User: What surface does this minibinder cover on its target, Exosporium protein C from Bacillales?

Target: MPEIILDYKASEPSNQTGGVPAFPLPVGGIQLADLGIFIVPPVPATNRIELKGTIGIQALTGTPVVIFRIFRQADGVGPEVEIFNKRVTPEPAPAEAFYTVSFSTIDFNVAASSGFIVYRLRGEVLSVPAGTVNVVGPVTFTGLAVGNID

Starting binder: SARERLERIAEAVYRPLKAYLEGHPDLDVDSVEAYGALSGELAVAIRFHDKSKGDFPGGSAKFLMVNLKDLDADNLGSLSNLRLIVSRMKELQ

Computed backbone of the complex, before any changes:
């Protein structure tokens, strides 16, 4: 059965370091990007959504532990389900500790009764150990939904 | 074509909503897409954000889905439709 593209979405708040005003990653987390992806019609027998992201950060103080997470929210409402996380521990420096974190992951056989799925990318810094990190760009988030038809 | 019909519906919601929100202190609409559910019902997915809450646009973005049966489908840009959509946006904030 051939694969077909169901939908492709991209969010690009910034394509470069320094492309957004710097802001701190909070302990409680912040949404960095989002995508609304359609998985209907045609209704596939199976699907998968490939998700990619790139986040530029600057490590400022301490020993920061940063976690990037992707949540799926079927139908754009109701509970957000974490489908991916990535932990990084960037070494701080006052002026030149810039890191670009990239990831790629796949969400398999996703069901949404409306045929619409929201993916949300969040970033956080842990409170322990103490450390501070700014988001400075780039910030990109893409989703490619693929399926096959029986 | 069905794609062209969906694009016309999306534009018919997006343009009046964008204009209506130009003076709004908190809300801004980013995009509208129309789609068909399996039931044959048409709906719009509206991406929006709170322009008062952050320096980073992605941080406050939300999606509202509205079934066209809840709207006056013959006049998608009507004031009554716009008020309903904005009321639902505020419920999600």
């Amino acid at each position: 059965m051939p694969e077909i593209i169901l939908d492709y979405k991209a969010s690009e708040p910034s394509n470069q370091t320094g492309g957004v005003p710097a802001f701190p990653l909070p302990v409680g987390g912040i949404q960095l990007a989002d995508l609304g992806i359609f998985i209907v019609p045609p209704v596939p027998a199976t699907n998968r959504i490939e998700l990619k992201g790139t986040i530029g950060i600057q490590a400022l103080t301490g020993t920061p532990v940063v976690i990037f997470r992707i949540f799926r929210q079927a139908d754009g409402v109701g509970p957000e389900v974490e489908i991916f996380n990535k932990r990084v521990t960037p070494e701080p420096a006052p002026a030149e500790a810039f890191y670009t974190v990239s990831f790629s992951t796949i969400d398999f056989n996703v069901a949404a009764s409306s045929g619409f799925i929201v993916y949300r990318l969040r970033g956080e810094v842990l409170s322990v150990p103490a450390g501070t990190v700014n988001v400075v760009g780039p910030v990109t988030f893409t989703g490619l939904a693929v399926g096959n038809i029986d | 074509s069905a794609r062209e019909r969906l694009e016309r519906i999306a534009e018919a919601v997006y343009r009046p909503l964008k204009a209506y929100l130009e003076g709004h202190p908190d809300l801004d609409v980013d995009s509208v897409e129309a789609y068909g559910a399996l039931s044959g019902e048409l709906a719009v997915a509206i991406r929006f954000h709170d322009k008062s809450k952050g320096d980073f646009p992605g941080g406050s973005a939300k999606f509202l889905m509205v079934n066209l049966k809840d709207l006056d489908a013959d006049n998608l840009g009507s004031l009554s439709n716009l008020r309903l959509i904005v009321s639902r946006m505020k419920e999600l904030q």

Model: It covers a stretch of strands and neighboring loops, where aromatic and aliphatic side chains lie among a few charged ones. All structures and outcomes here are computed, not measured. Each mutant is built from and compared with the working design, the best so far, initially the starting binder.

User: What does G59N do?

Model: It leaves the prediction about level. The binder's loop residue Gly59 only grazes target Gln31, and asparagine finds no steady partner. Nearby, binder Pro57 gains contact with target Phe23, while binder Gly58 loses its backbone hydrogen bond to Gln31. The edit is not kept.

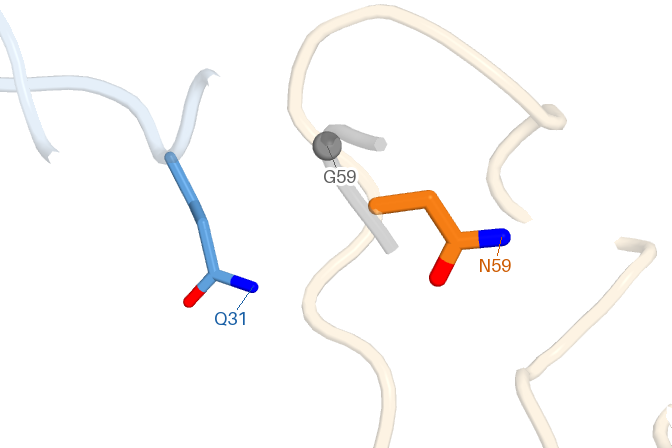
G59N near target Gln31, with the old side chain gray, the new one orange and target residues blue. Throughout, dashed lines are the polar contacts of just the one model drawn; a bond that most other predictions lack is treated as absent in the text.

User: How about Y35V with G59Q?

Model: The mutant performs about the same in silico and is set aside. On the binder's first strand, valine rests against target Phe38 as tyrosine does, suggesting that this contact needs no ring. Binder Gln59 reaches target Ile30, without a net gain for the pair.

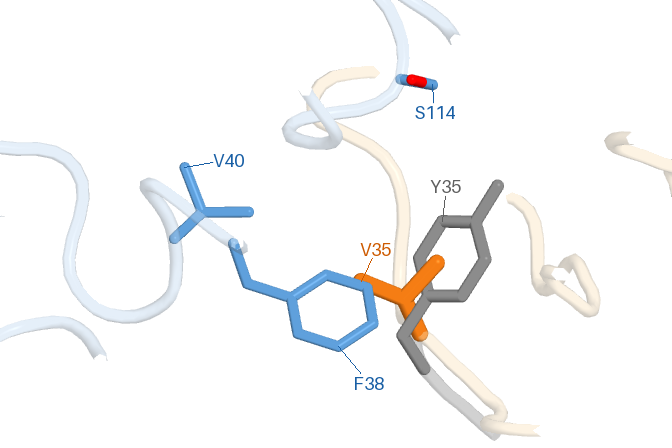
Y35V with target Phe38, Val40 and Ser114.

User: And E33H with F63Y?

Model: The pair is computed to be roughly neutral, so neither stays. On the first strand, histidine keeps binder Glu33's contact with target Phe38 but loses its salt bridge to target Lys9. On the third, binder Tyr63 retains most of phenylalanine's packing and adds a hydrogen bond to target Asp34. Loss and gain may cancel, or both may be small.

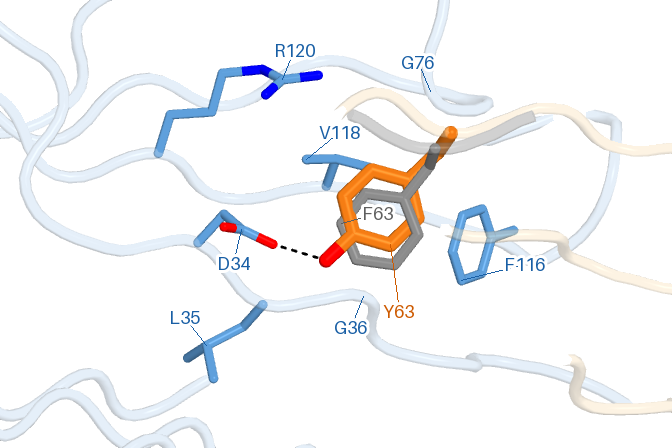
F63Y among target Asp34, Gly36, Phe116 and Val118.

User: What happens with Y35L and A61D?

Model: This mutant comes out behind in the prediction. In the working design, binder Tyr35 touches target Phe38, and the backbone of binder loop residue Ala61 hydrogen-bonds to target Gln31 and Arg120. The mutant cannot be placed reliably, so its contacts are unknown. Aspartate near target Asp34 might be repelled, though the two edits are not separated.

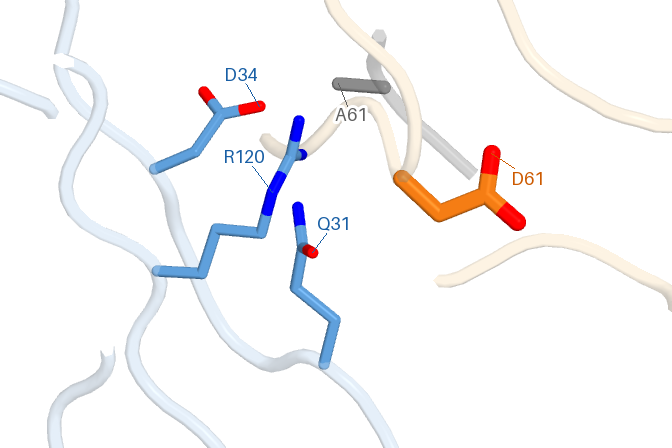
A61D with target Gln31, Asp34 and Arg120.

User: What about Y35I with M65K?

Model: It underperforms badly in silico, with no dependable binding arrangement. Binder Met65, on the third strand, lies against target Asp75 and Phe116. Lysine might seem suited to the aspartate, but its charge may be costly to bury beside the aromatic ring. Isoleucine could also disturb the packing on target Phe38.

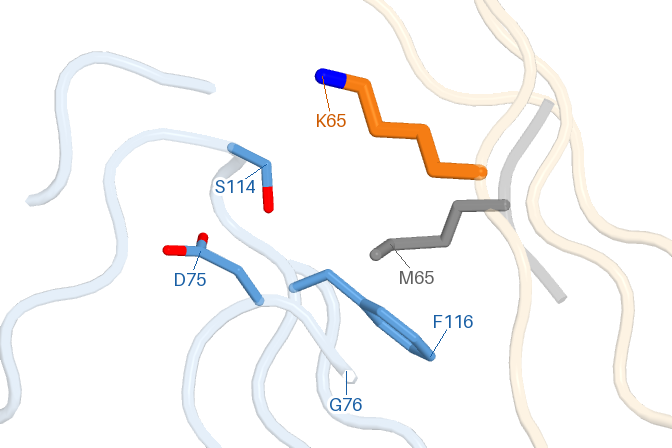
M65K with target Asp75, Gly76, Ser114 and Phe116.

User: And F63V with M65G?

Model: Together they are computed to be strongly unfavorable. Both original third-strand side chains cover target Phe116, and binder Phe63 also spans target Asp34, Leu35, Gly36 and Val118. The mutant's placement is uncertain, but valine and glycine probably leave that surface poorly covered, and glycine may loosen the strand.

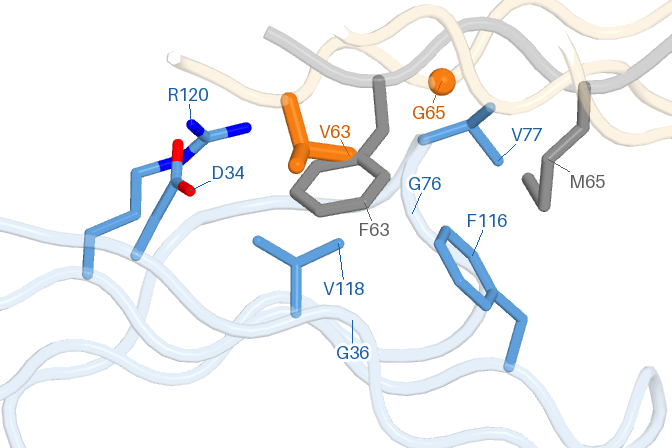
F63V and M65G with target Asp34, Gly36, Phe116 and Val118.

User: What does F56V do?

Model: It roughly ties in the prediction and is not kept. Binder Phe56 reaches from a loop to target Pro13, Val20, Phe23, Leu32 and Val139. Valine meets only target Phe23 and Ile30. New contacts, from binder Pro57 to target Phe23 and binder Met65 to target Ser114, may compensate.

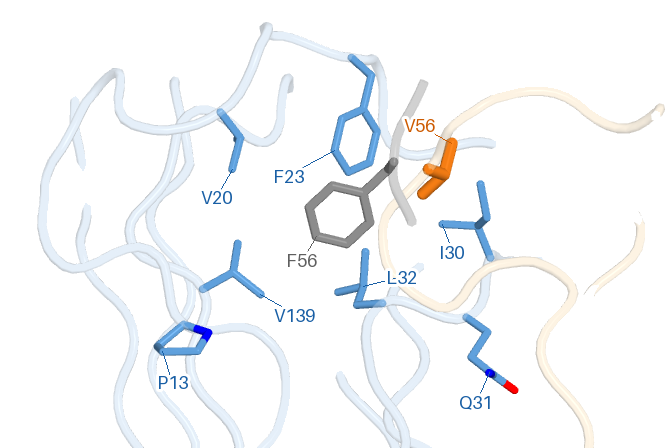
F56V among target Pro13, Val20, Phe23, Ile30 and Leu32.

User: How does R47Y with F63Y fare?

Model: It comes out far behind in the prediction, without a trustworthy pose. Binder Arg47, on the second strand, forms a salt bridge with target Asp34 that tyrosine cannot make. Since F63Y is tolerated alongside E33H, losing arginine is the likelier cause, although the two tyrosines might also crowd each other.

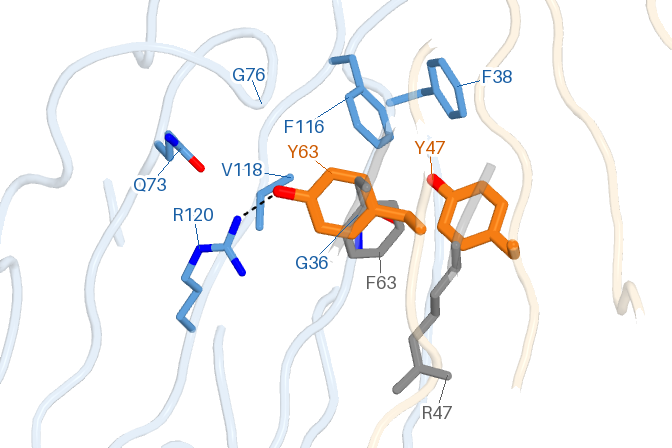
F63Y and R47Y with target Gly36, Phe38, Phe116 and Val118.

User: And R47N with M65R?

Model: In silico, this mutant underperforms by a wide margin, and its contacts cannot be assigned. Asparagine removes the charge that pairs with target Asp34, while arginine puts a charge where methionine meets target Phe116. Either could hurt, and moving the arginine apparently does not preserve its role.

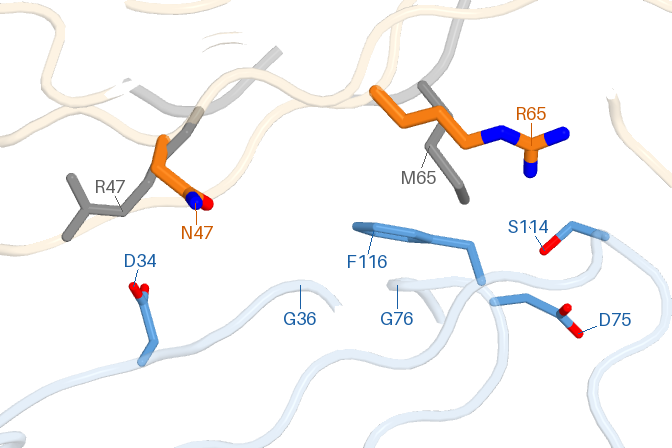
M65R and R47N with target Asp34, Asp75 and Phe116.

User: What about Y35M alone?

Model: The computed result is essentially unchanged, so tyrosine stays. Methionine takes over the contact with target Phe38, again suggesting that several hydrophobic shapes fit there. Binder Met65 loses touch with target Asp75 at no evident cost.

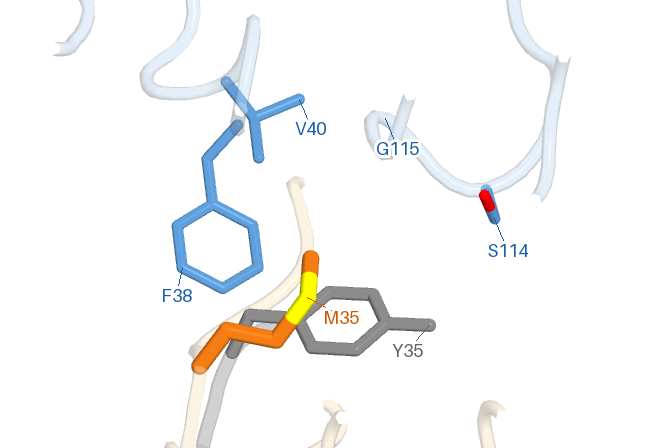
Y35M with target Phe38, Val40, Ser114 and Gly115.

User: What does G58A do?

Model: It comes out far ahead in the prediction and becomes the working design. Binder Ala58 keeps glycine's backbone hydrogen bond to target Gln31 and adds packing against target Pro13. Binder Met65 also shifts from target Asp75 to Gly76. The added methyl may fill a small gap, and because alanine allows fewer backbone conformations than glycine, it may also steady the loop.

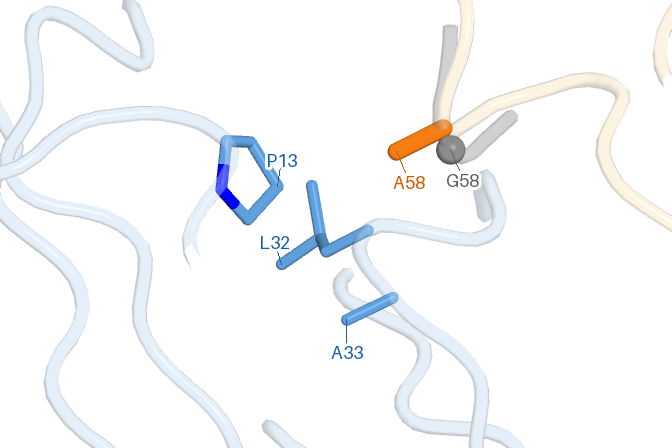
G58A with target Pro13, Leu32 and Ala33.

User: How about G36Q with F56Y?

Model: The mutant outperforms the working design in silico, and both edits carry forward. Binder Tyr56 keeps the ring's contacts with target Pro13, Val20, Phe23 and Leu32, and adds a hydrogen bond to the Leu32 backbone. Binder position 36, on the first strand, only brushes target Val40 after the edit and is similarly peripheral before it. The new bond is a plausible explanation, but neither edit is tested alone.

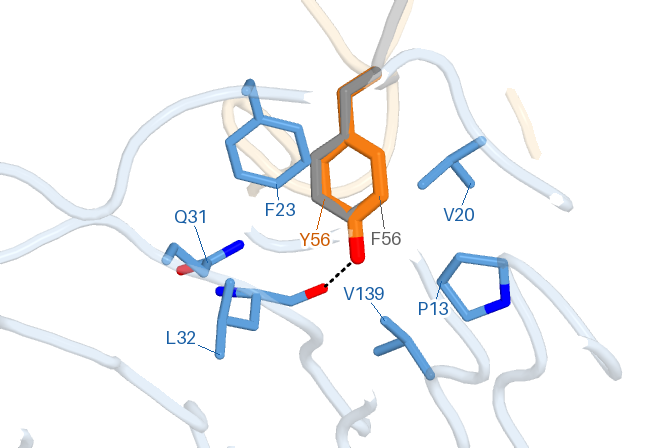
F56Y among target Pro13, Val20, Phe23 and Leu32.

User: And E33D with A45D?

Model: This pair is computed to be very unfavorable and yields no reliable pose. Shortening binder Glu33 may strain its salt bridge to target Lys9. Binder Ala45, on the second strand, sits against target Phe116, where aspartate would probably have to shed water without finding a charged partner.

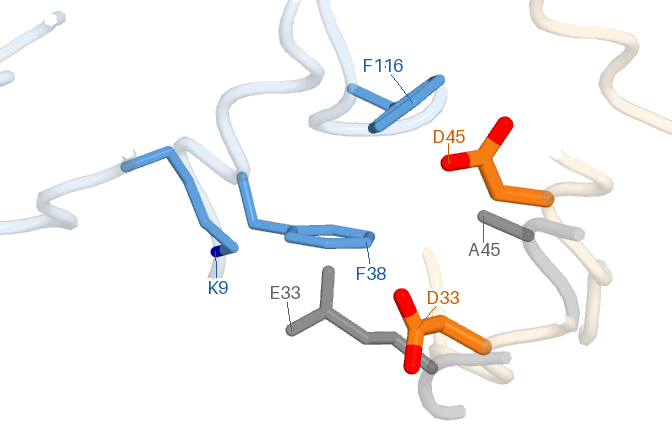
A45D and E33D with target Lys9, Phe38 and Phe116.

User: What happens with E33S and A61L?

Model: The prediction puts them far behind, with the binder's position unresolved. Serine cannot replace the salt bridge to target Lys9. Binder Ala61 holds its backbone close to target Gln31, and leucine may be too bulky there. The E33H mutant loses the same bridge without falling behind, so that loss alone may not explain this.

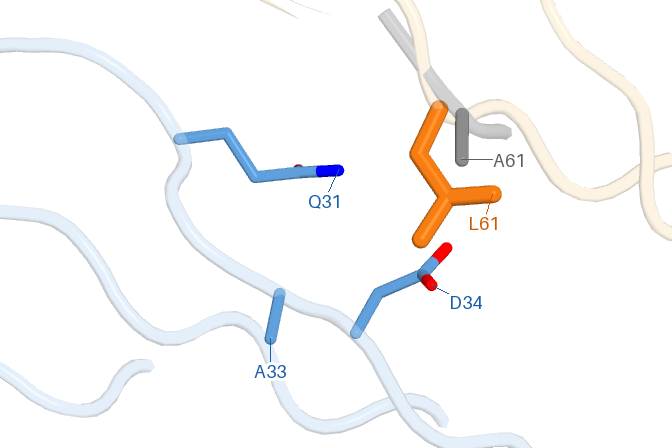
A61L laid onto the working design's pose, with target Gln31, Ala33 and Asp34.

User: How does D55W with Y56M do?

Model: It underperforms in silico. In the binder's loop, Asp55 touches target Pro21, and tryptophan extends that to Val20 and Phe23. However, binder Met56 retains only target Phe23, losing tyrosine's other packing and its hydrogen bond to target Leu32. Extra bulk next door seems not to replace them.

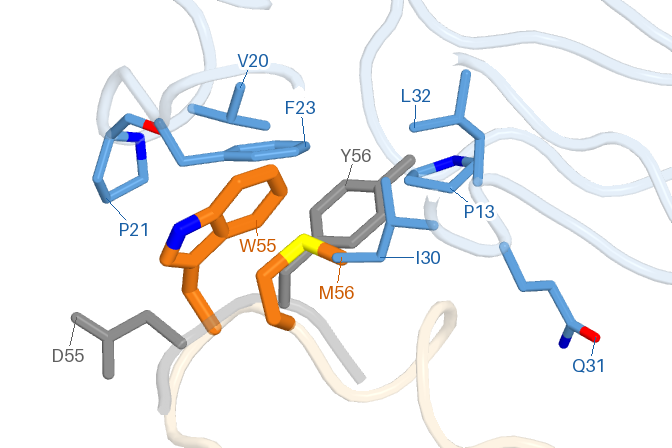
Y56M and D55W with target Pro13, Val20, Pro21, Phe23 and Leu32.

User: And Y35F with G59A?

Model: These are computed to be favorable, and both join the working design. Binder Phe35 lies against target Phe38 and Phe116, as tyrosine does by this stage, but has no hydroxyl to accommodate. Binder Ala59 meets target Ile30, whereas glycine only skims Gln31, and it may stiffen the loop. Glutamine also reaches Ile30 in a neutral mutant, so that contact alone is an incomplete explanation, and either edit could be responsible.

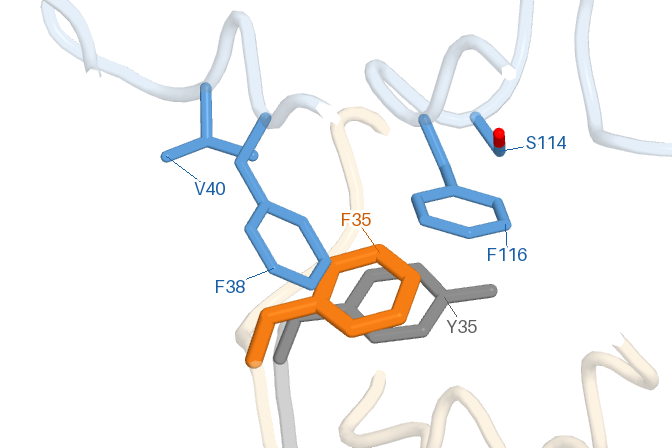
Y35F with target Phe38, Val40, Ser114 and Phe116.

User: What about L38V with A59E?

Model: The mutant comes out about even in the prediction and is not adopted. Binder Leu38, in a loop, touches target Val40, Pro41, Ser114 and Gly115. Valine keeps only Ser114, including the hydrogen bond between their backbones. Binder Glu59 still meets target Ile30, so both positions appear tolerant.

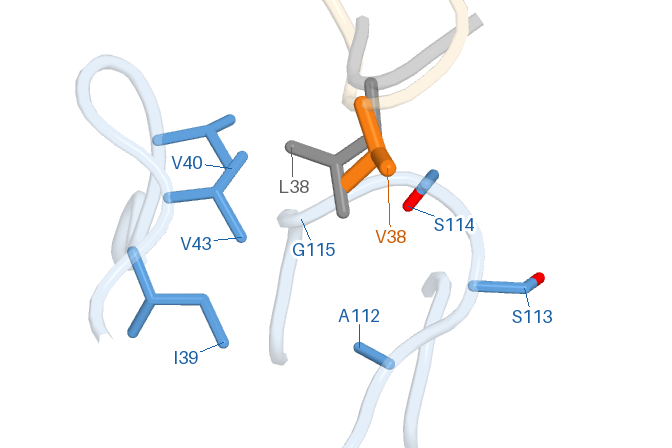
L38V with target Val40, Ser114 and Gly115.

User: Which design is best overall?

Model: The one carrying Y35F, G36Q, F56Y, G58A and G59A. It comes out far ahead of the start in the prediction, with a confidently modelled interface.

Its sequence: SARERLERIAEAVYRPLKAYLEGHPDLDVDSVEAFQALSGELAVAIRFHDKSKGDYPAASAKFLMVNLKDLDADNLGSLSNLRLIVSRMKELQ

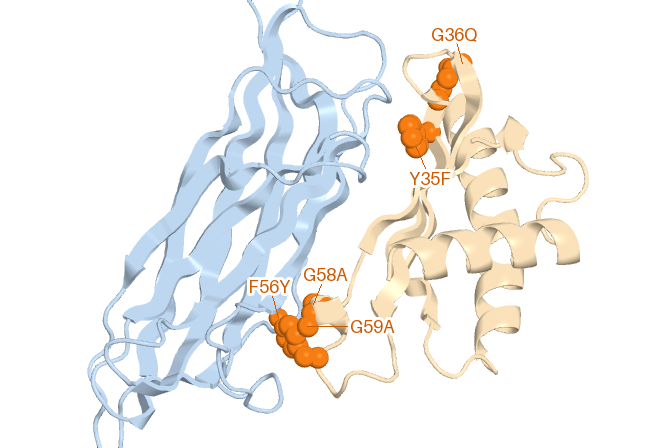
The whole final complex, with the target pale blue, the binder pale orange and side chains that differ from the start as orange spheres.

User: What does this target want from a binder?

Model: The predictions favor hydrophobic cover over target Phe38, Phe116 and Val118, supplied by binder Phe35, a small Ala45, an aromatic residue at 63 and Met65. Beside that patch, binder Arg47 pairs with target Asp34, and binder Glu33 makes a seemingly more dispensable bridge to target Lys9.

In the binder's loop, they favor tyrosine at 56, which combines packing with a hydrogen bond to target Leu32, and alanines at 58 and 61, whose backbones bond to target Gln31. Ala58 has the clearest individual support. Binder positions 35, 38 and 59 accept some variety.

The predictions argue against charge at binder positions 45 and 65, aspartate or leucine at 61, replacing Arg47, and shrinking 63 and 65 together. Each warning comes from paired edits, so the blame on any one residue remains an inference.